# Design review: a minibinder against a Nitrospirota DUF4177 domain-containing protein

Target sequence (possibly one domain of the protein): MCALGLLLVTGLPFAAKAQEPKRFQYKIVEVLPDTQNMQTKLNEFGANGWELVAVPMGNMTEPRLIFKK

Starting binder, 79 residues: PPNPSPEEAAALVDRRFEELERQPGITLAEIVVPIWEMFERKNAEAKRANGGAGFSEEQKRYMAQRYNARELRFLRRRA

Here is the predicted structure of the unmutated complex.
Amino acid sequence: MCALGLLLVTGLPFAAKAQEPKRFQYKIVEVLPDTQNMQTKLNEFGANGWELVAVPMGNMTEPRLIFKK
Amino acid sequence: PPNPSPEEAAALVDRRFEELERQPGITLAEIVVPIWEMFERKNAEAKRANGGAGFSEEQKRYMAQRYNARELRFLRRRA
């Protein structure tokens, strides 16, 4: 196993995946306070694998979308 | 009502949020868009009823605070 050239390509895939910590990325996106703009941003980030985790509101005119990947 | 108190305006958020969160498996993304649609619709009604003025700053602040409280509770239930 250790002497095989396949180690560079195939390594220990289960061990590498299981041991590698998940690295989270966060984005804070300010959106215009209208339904279409908000839906468009949600669709764009969702299509790129982002998960919406919060929408803190300062008031109804200043929403922010917080995404995690 | 065409000119709700700030507390009555916040109750609009309560009612809409409660309707949405009853749906099995609903996500935050699926909640926030209808909340904004409701806000835009009610604000337009307020403009028609109040000579062109939409919700006041106090009404909007109460609605945002109520939304934030509901969102926090929703997220904690799923944690």
């Amino acid at each position: 196993m250790c002497a095989l050239g396949l180690l560079l390509v195939t390594g220990l895939p289960f061990a590498a995946k299981a041991q590698e910590p998940k690295r989270f990325q966060y984005k804070i996106v300010e959106v215009l306070p209208d339904t279409q703009n908000m839906q468009t941003k949600l669709n764009e980030f969702g299509a790129n694998g982002w998960e919406l985790v919060a929408v803190p509101m300062g008031n109804m005119t200043e929403p922010r979308l917080i995404f995690k990947k | 009502p065409p000119n709700p108190s700030p507390e009555e305006a916040a109750a609009l958020v309560d009612r809409r949020f409660e309707e949405l969160e009853r749906q099995p498996g609903i996500t935050l993304a699926e909640i926030v868009v209808p909340i904004w649609e409701m806000f835009e619709r009610k604000n337009a009604e307020a403009k028609r009823a109040n000579g062109g003025a939409g919700f006041s700053e106090e009404q909007k602040r109460y609605m945002a605070q109520r939304y934030n409280a509901r969102e926090l509770r929703f997220l904690r239930r799923r944690a």

The site on the target combined a helical stretch (T35, M38, Q39, L42), a strand (L52, V53, A54) and loop residues (P33, D34, V55, P56, M57, N59, M60, T61). The binder faced it with its second and third helices.

All structures and binding outcomes here were computed, not measured. Each variant was made from, and compared with, the parent sequence, meaning the best design up to that point. Every swap was in the binder.

## The strand and the neighboring helix

M63N/E71M changed two residues of binder helix 3. M63 had rested on target M60, while E71 had touched target A54 and V55 and hydrogen-bonded to the V55 backbone. The predicted hold on the target became looser. N63 still met target M60, and M71 extended its packing to target P56, but methionine could not make the hydrogen bond. That loss may have outweighed new contacts, including a bond from binder Y67 to the same backbone, though neither swap was tested alone.

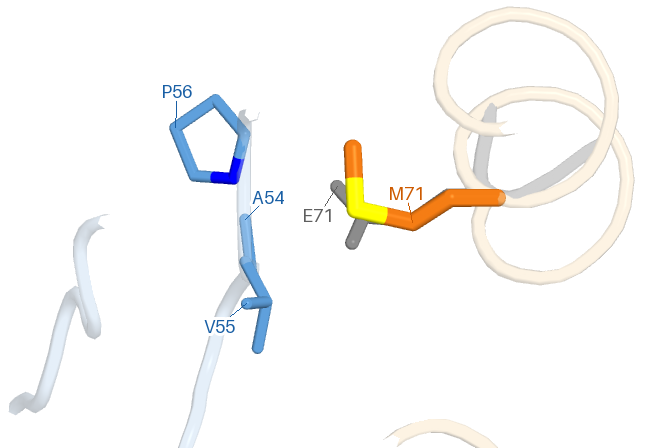
E71M beside target A54, V55 and P56, with the old side chain gray, the new one orange and target residues blue. Only one of the repeated predictions is pictured each time, with dashes for its possible hydrogen bonds; the description keeps to bonds found in a majority of the models.

A29L/E37S altered helix 2, where A29 had sat against target L42 and E37 had only grazed target T35. Of the two designs, the parent sequence was by far the better predicted binder. The new residues kept similar contacts, but binder L28 lost target V55. Leucine may have been too bulky where alanine allowed the helices to lie close.

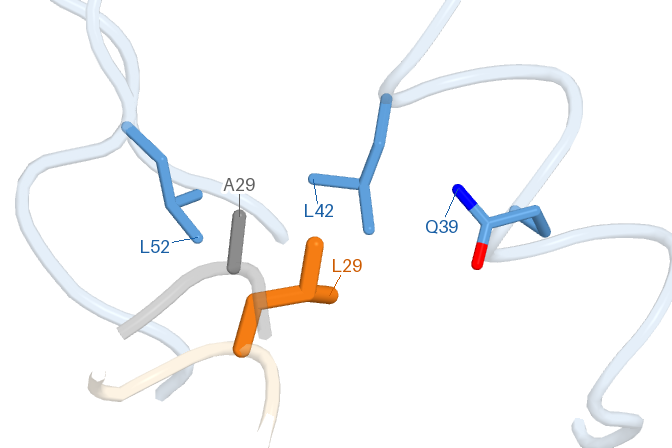
A29L with target Q39, L42 and L52.

## The loop from V55 to M60

Y67F removed the hydroxyl from a ring that had lain on target V55 and M57. Per the model, affinity probably did not change. Phenylalanine covered the same residues, suggesting that the ring mattered more than the hydroxyl, although binder N68 stopped packing against target M57.

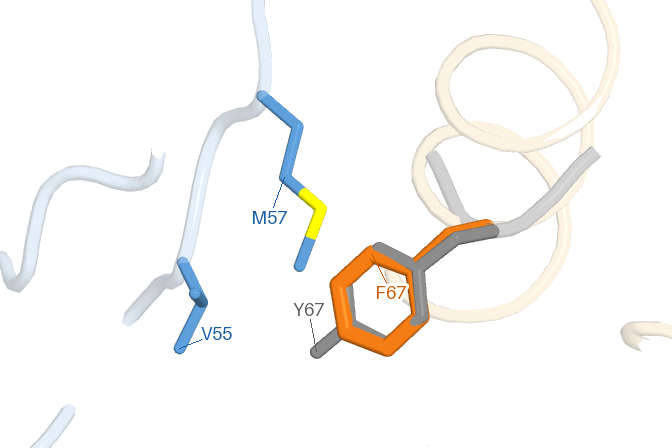
Y67F next to target V55 and M57.

F39L replaced a helix 2 ring that had pressed against target M60. The result was a predicted loss of affinity. Leucine made no consistent contact with the target. Methionine packs well against aromatic faces, and the smaller side chain probably fell short of it.

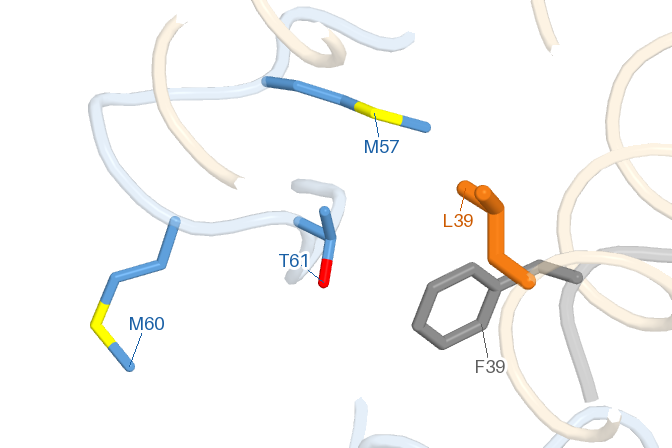
F39L with target M57, M60 and T61.

## The nonpolar center and its backbone edge

W36V/Y67L replaced two aromatic residues. W36 had spanned target P33, M38, M57, M60 and P63, and Y67 had covered target V55 and M57. According to the prediction, this variant bound far worse than the parent sequence. The model could not place it on the target with confidence. Both new residues were hydrophobic but smaller, so together they probably left the center underfilled.

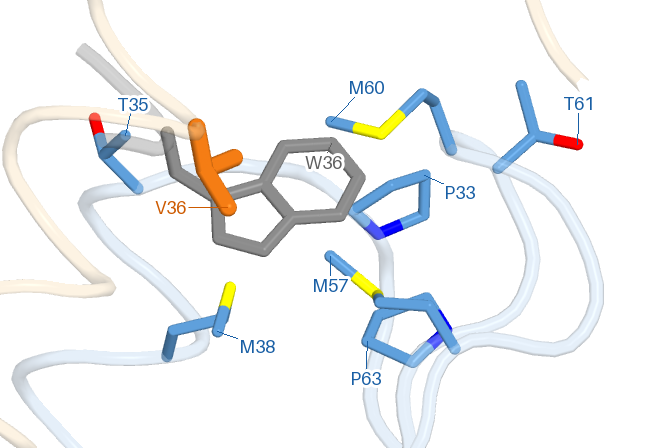
W36V among target P33, T35, M38, M57, M60, T61 and P63.

L28Q/V32A changed neighboring turns of helix 2. L28 had lain across target L52, A54 and V55, and V32 against target M38 and V55. With these swaps, the modelled association deteriorated sharply. No reliable binding arrangement emerged. A polar amide and a shortened side chain likely covered this oily surface poorly, though their separate costs remained unknown.

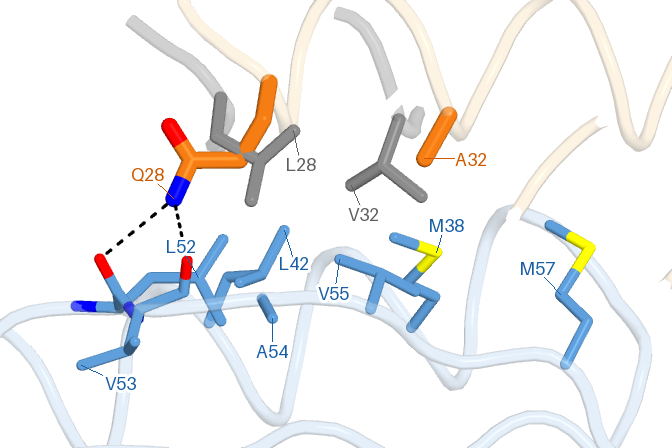
L28Q and V32A with target M38, L42, L52, V53, A54, V55 and M57.

N68D put a carboxylate in place of an amide that had touched target M57 and hydrogen-bonded to its backbone. The predicted hold became tighter, and this variant became the parent sequence. D68 kept the hydrogen bond, while its packing on M57 disappeared, as did that of binder L28 on target V55. A charged oxygen can be a stronger acceptor for a backbone NH, which might account for the gain; the contacts alone did not explain it.

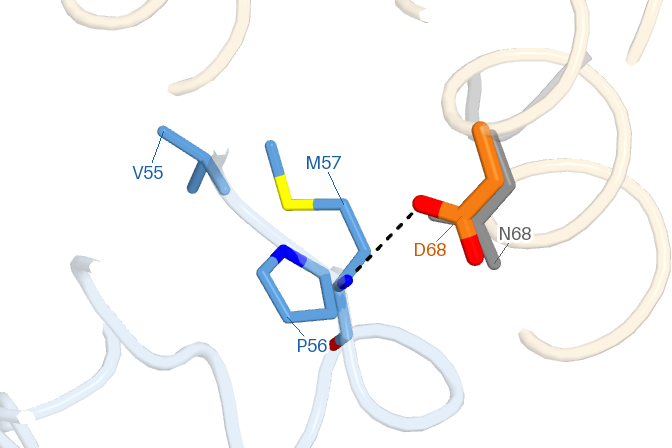
N68D beside target V55, P56 and M57.

## The rim and the middle of the site

K60R exchanged one long basic residue for another, where the binder's lysine had lain along target M60 and T61. Neither variant nor parent sequence was the better predicted binder. Arginine kept both contacts, presumably because its flexible stem served the same purpose. Lysine was retained.

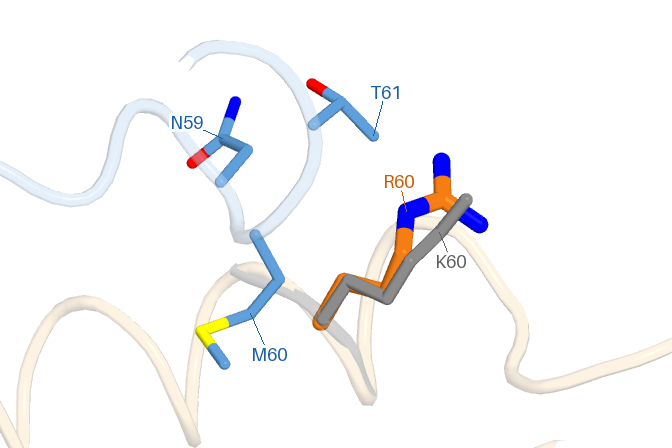
K60R with target N59, M60 and T61.

V32D/D68E placed an acid where valine had met target M38 and V55, and lengthened the aspartate bonded to the target M57 backbone. Per the model, the pair probably lowered affinity greatly. The complex had no dependable predicted geometry. Burying a charge against nonpolar residues was the likelier cause, but the longer glutamate could also have misplaced the hydrogen bond.

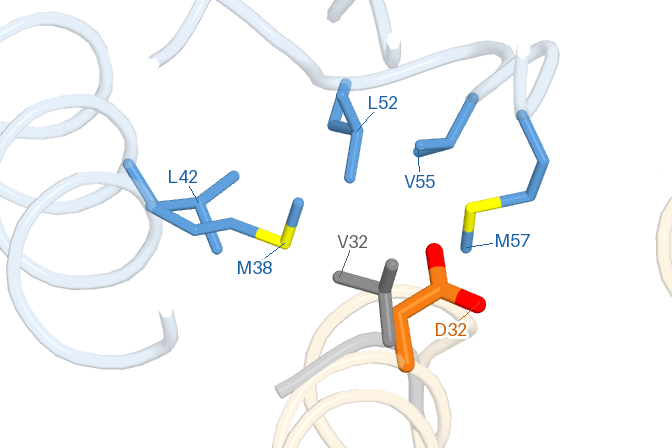
V32D, laid onto the earlier design's pose, with target M38, L42, L52, V55 and M57.

E37M/L75I changed two peripheral positions. E37 had hydrogen-bonded through its own backbone to target T35, and L75 had just brushed target V53. Predicted affinity stayed about level, and the swaps were not kept. M37 packed against target T35 and I75 against target A54, so extra nonpolar contact at these edges appeared to add little overall.

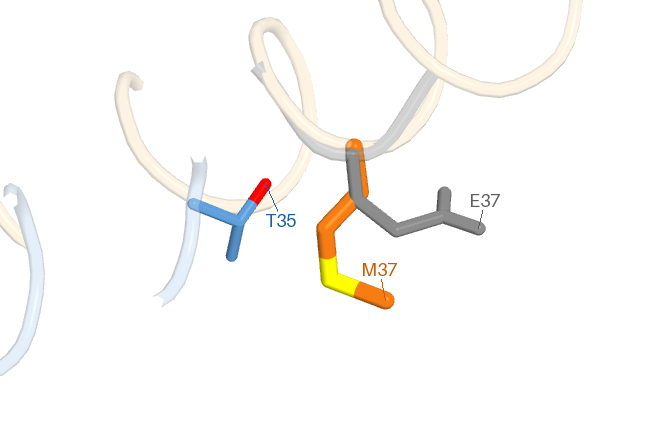
E37M beside target T35.

Y67D substituted a short acid for the ring over target V55 and M57. The prediction had this variant binding far worse than the parent sequence. It could not be positioned confidently on the target. Since phenylalanine had been tolerated, the likely problem was trading a broad nonpolar surface for a charge that favors water.

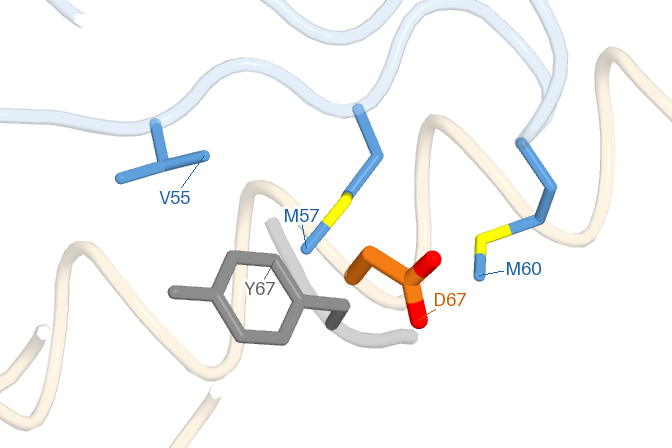
Y67D, laid onto the earlier design's pose, with target V55, M57 and M60.

## Helix 3 along the target's loop

K60F put a rigid ring where the binder's lysine had touched target M60 and T61. With this swap, the modelled association seemed to weaken. F60 met only target M60, a contact that binder M63 lost. Binder D68 gained packing on target M57 and a bond to the target G58 backbone, to no net benefit. A flexible side chain may have fitted this exposed edge better.

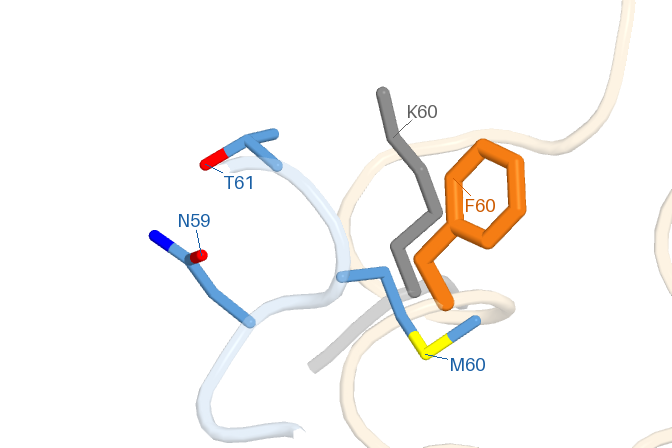
K60F with target N59, M60 and T61.

R61H changed an arginine that had made only glancing contact with target N59. The predicted hold was neither tighter nor looser, so arginine stayed. Histidine formed a hydrogen bond to target N59, but an exposed bond competes with water and may have been worth little.

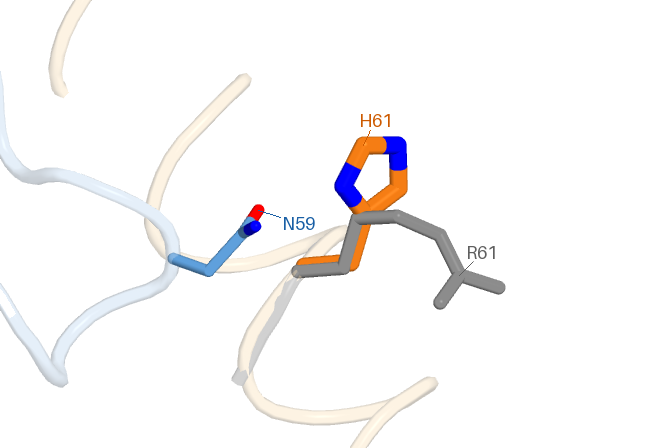
R61H beside target N59.

Y67F was tried again, now alongside D68, at the ring resting on target V55 and M57. Neither design came out as the better predicted binder, and tyrosine remained. F67 kept both contacts, and binder L28 regained target V55. The repeat supported the view that the hydroxyl was dispensable.

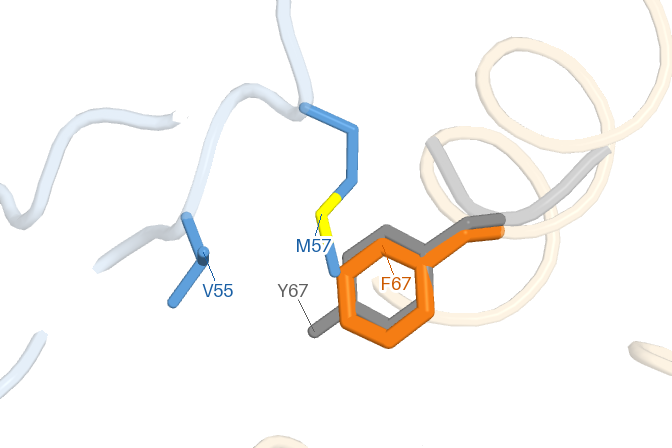
Y67F with target V55 and M57.

K60S/M63W shortened the lysine that had touched target M60 and T61, and enlarged the methionine that had also rested on target M60. Per the model, affinity probably fell. S60 kept only target M60, which W63 scarcely reached. Binder V33 lost target Q39, while binder A64 gained target M57 and D68 bonded to the target G58 backbone. The pair may have fitted the loop less well than two long, flexible chains, but neither swap could be blamed individually.

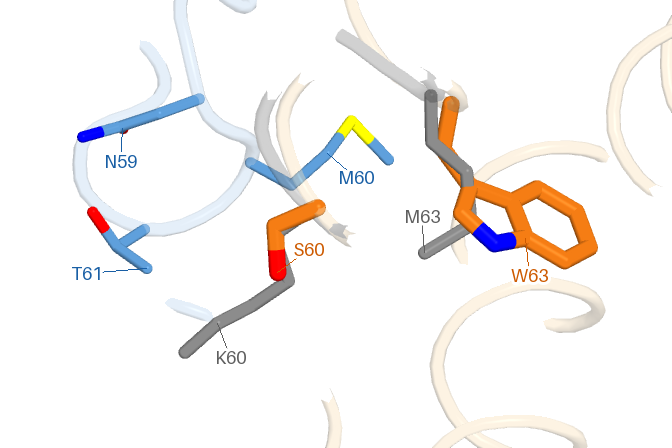
K60S and M63W with target N59, M60 and T61.

## Helix 2 across the site

W36M/F39Y changed the tryptophan that had spanned target P33, M38, M57, M60 and P63, and the phenylalanine on target M60. The outcome was a predicted gain in affinity, and both swaps entered the parent sequence. M36 gave up target P63 but added D34 and T35, while Y39 stayed on target M60. Binder K60 lost target T61, so that contact was evidently not essential. Methionine may have molded to the site while keeping a reach that valine lacked, though the tyrosine could equally have contributed.

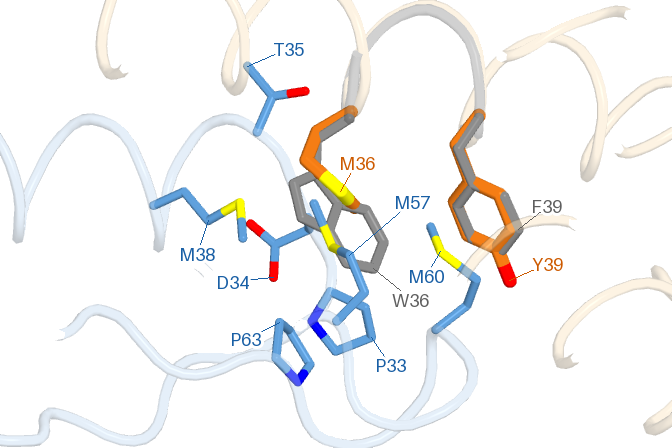
W36M and F39Y among target P33, D34, T35, M38, M57, M60 and P63.

A29E/V32D introduced acids where alanine had touched target L42 and valine had touched target V55. According to the prediction, the variant bound far worse than the parent sequence. E29 lay against target L52 instead, D32 stayed on V55, and binder M36 lost target M60. Both charges faced nonpolar residues, probably shedding water without finding a compensating partner.

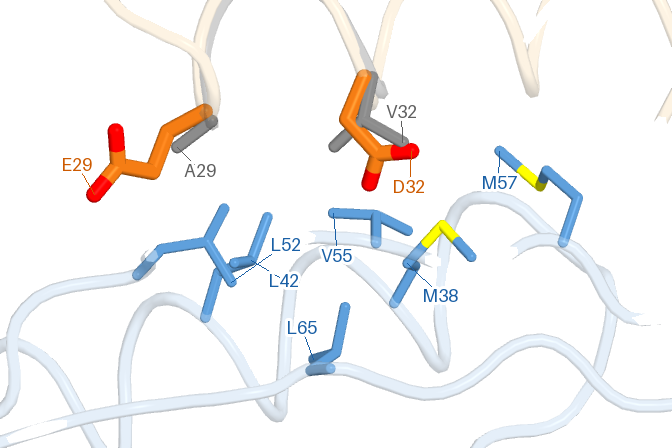
A29E and V32D with target M38, L42, L52, V55, M57 and L65.

Y39N replaced the ring on target M60 with a small amide. The modelled association seemed to deteriorate. N39 hardly reached that methionine, and new contacts from binder M36 to target T35 and from binder D68 to target P56 and M57 did not compensate. As with leucine, the missing aromatic face was the likely reason.

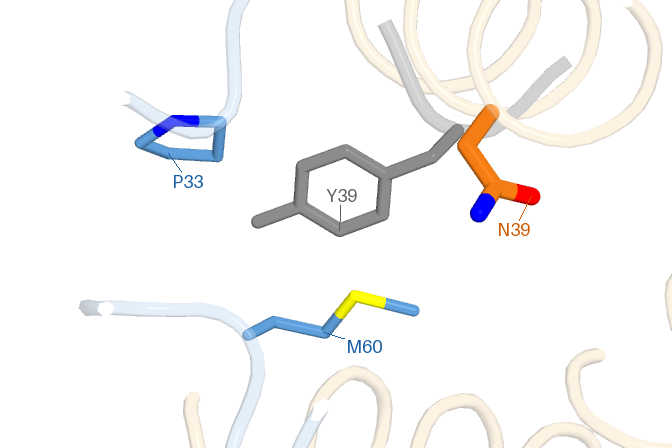
Y39N with target P33 and M60.

## What the target wants from a binder

The best design carried W36M/F39Y/N68D. It was predicted to bind far better than the starting sequence, with a confidently modelled interface.

Its sequence: PPNPSPEEAAALVDRRFEELERQPGITLAEIVVPIMEMYERKNAEAKRANGGAGFSEEQKRYMAQRYDARELRFLRRRA

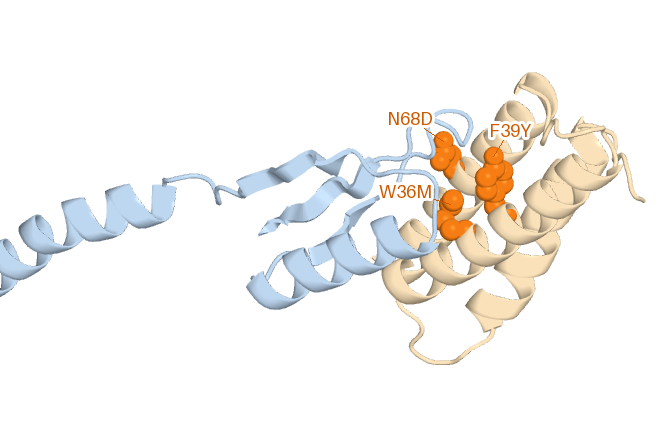
The whole final complex, with the target pale blue, the binder pale orange and side chains that differ from the start as orange spheres.

The predictions favored a nonpolar center. Binder L28, A29 and V32 covered target L52, A54, L42 and V55, with a small residue apparently preferred at 29, although these positions were changed only in pairs. At binder position 36, a large hydrophobic side chain linked target M38, M57 and M60, and methionine did best when paired with Y39. Single swaps supported aromatic rings at binder position 39, against target M60, and at 67, over target V55 and M57.

Around that center, the predictions favored hydrogen bonds to the target's backbone. Aspartate at binder position 68, bonded to target M57, was the only swap that gave a predicted gain on its own. Binder E71 bonded to target V55 and seemed worth keeping. Binder E40 bonded to target T35 but was never varied, and it sat near the like charge of target D34. Lysine or arginine suited binder position 60, while added contacts at 37, 61 and 75 brought no clear benefit.

The predictions argued against charged or polar residues on the nonpolar patch, against replacing either aromatic ring with something smaller, and against assuming that a new contact means tighter binding.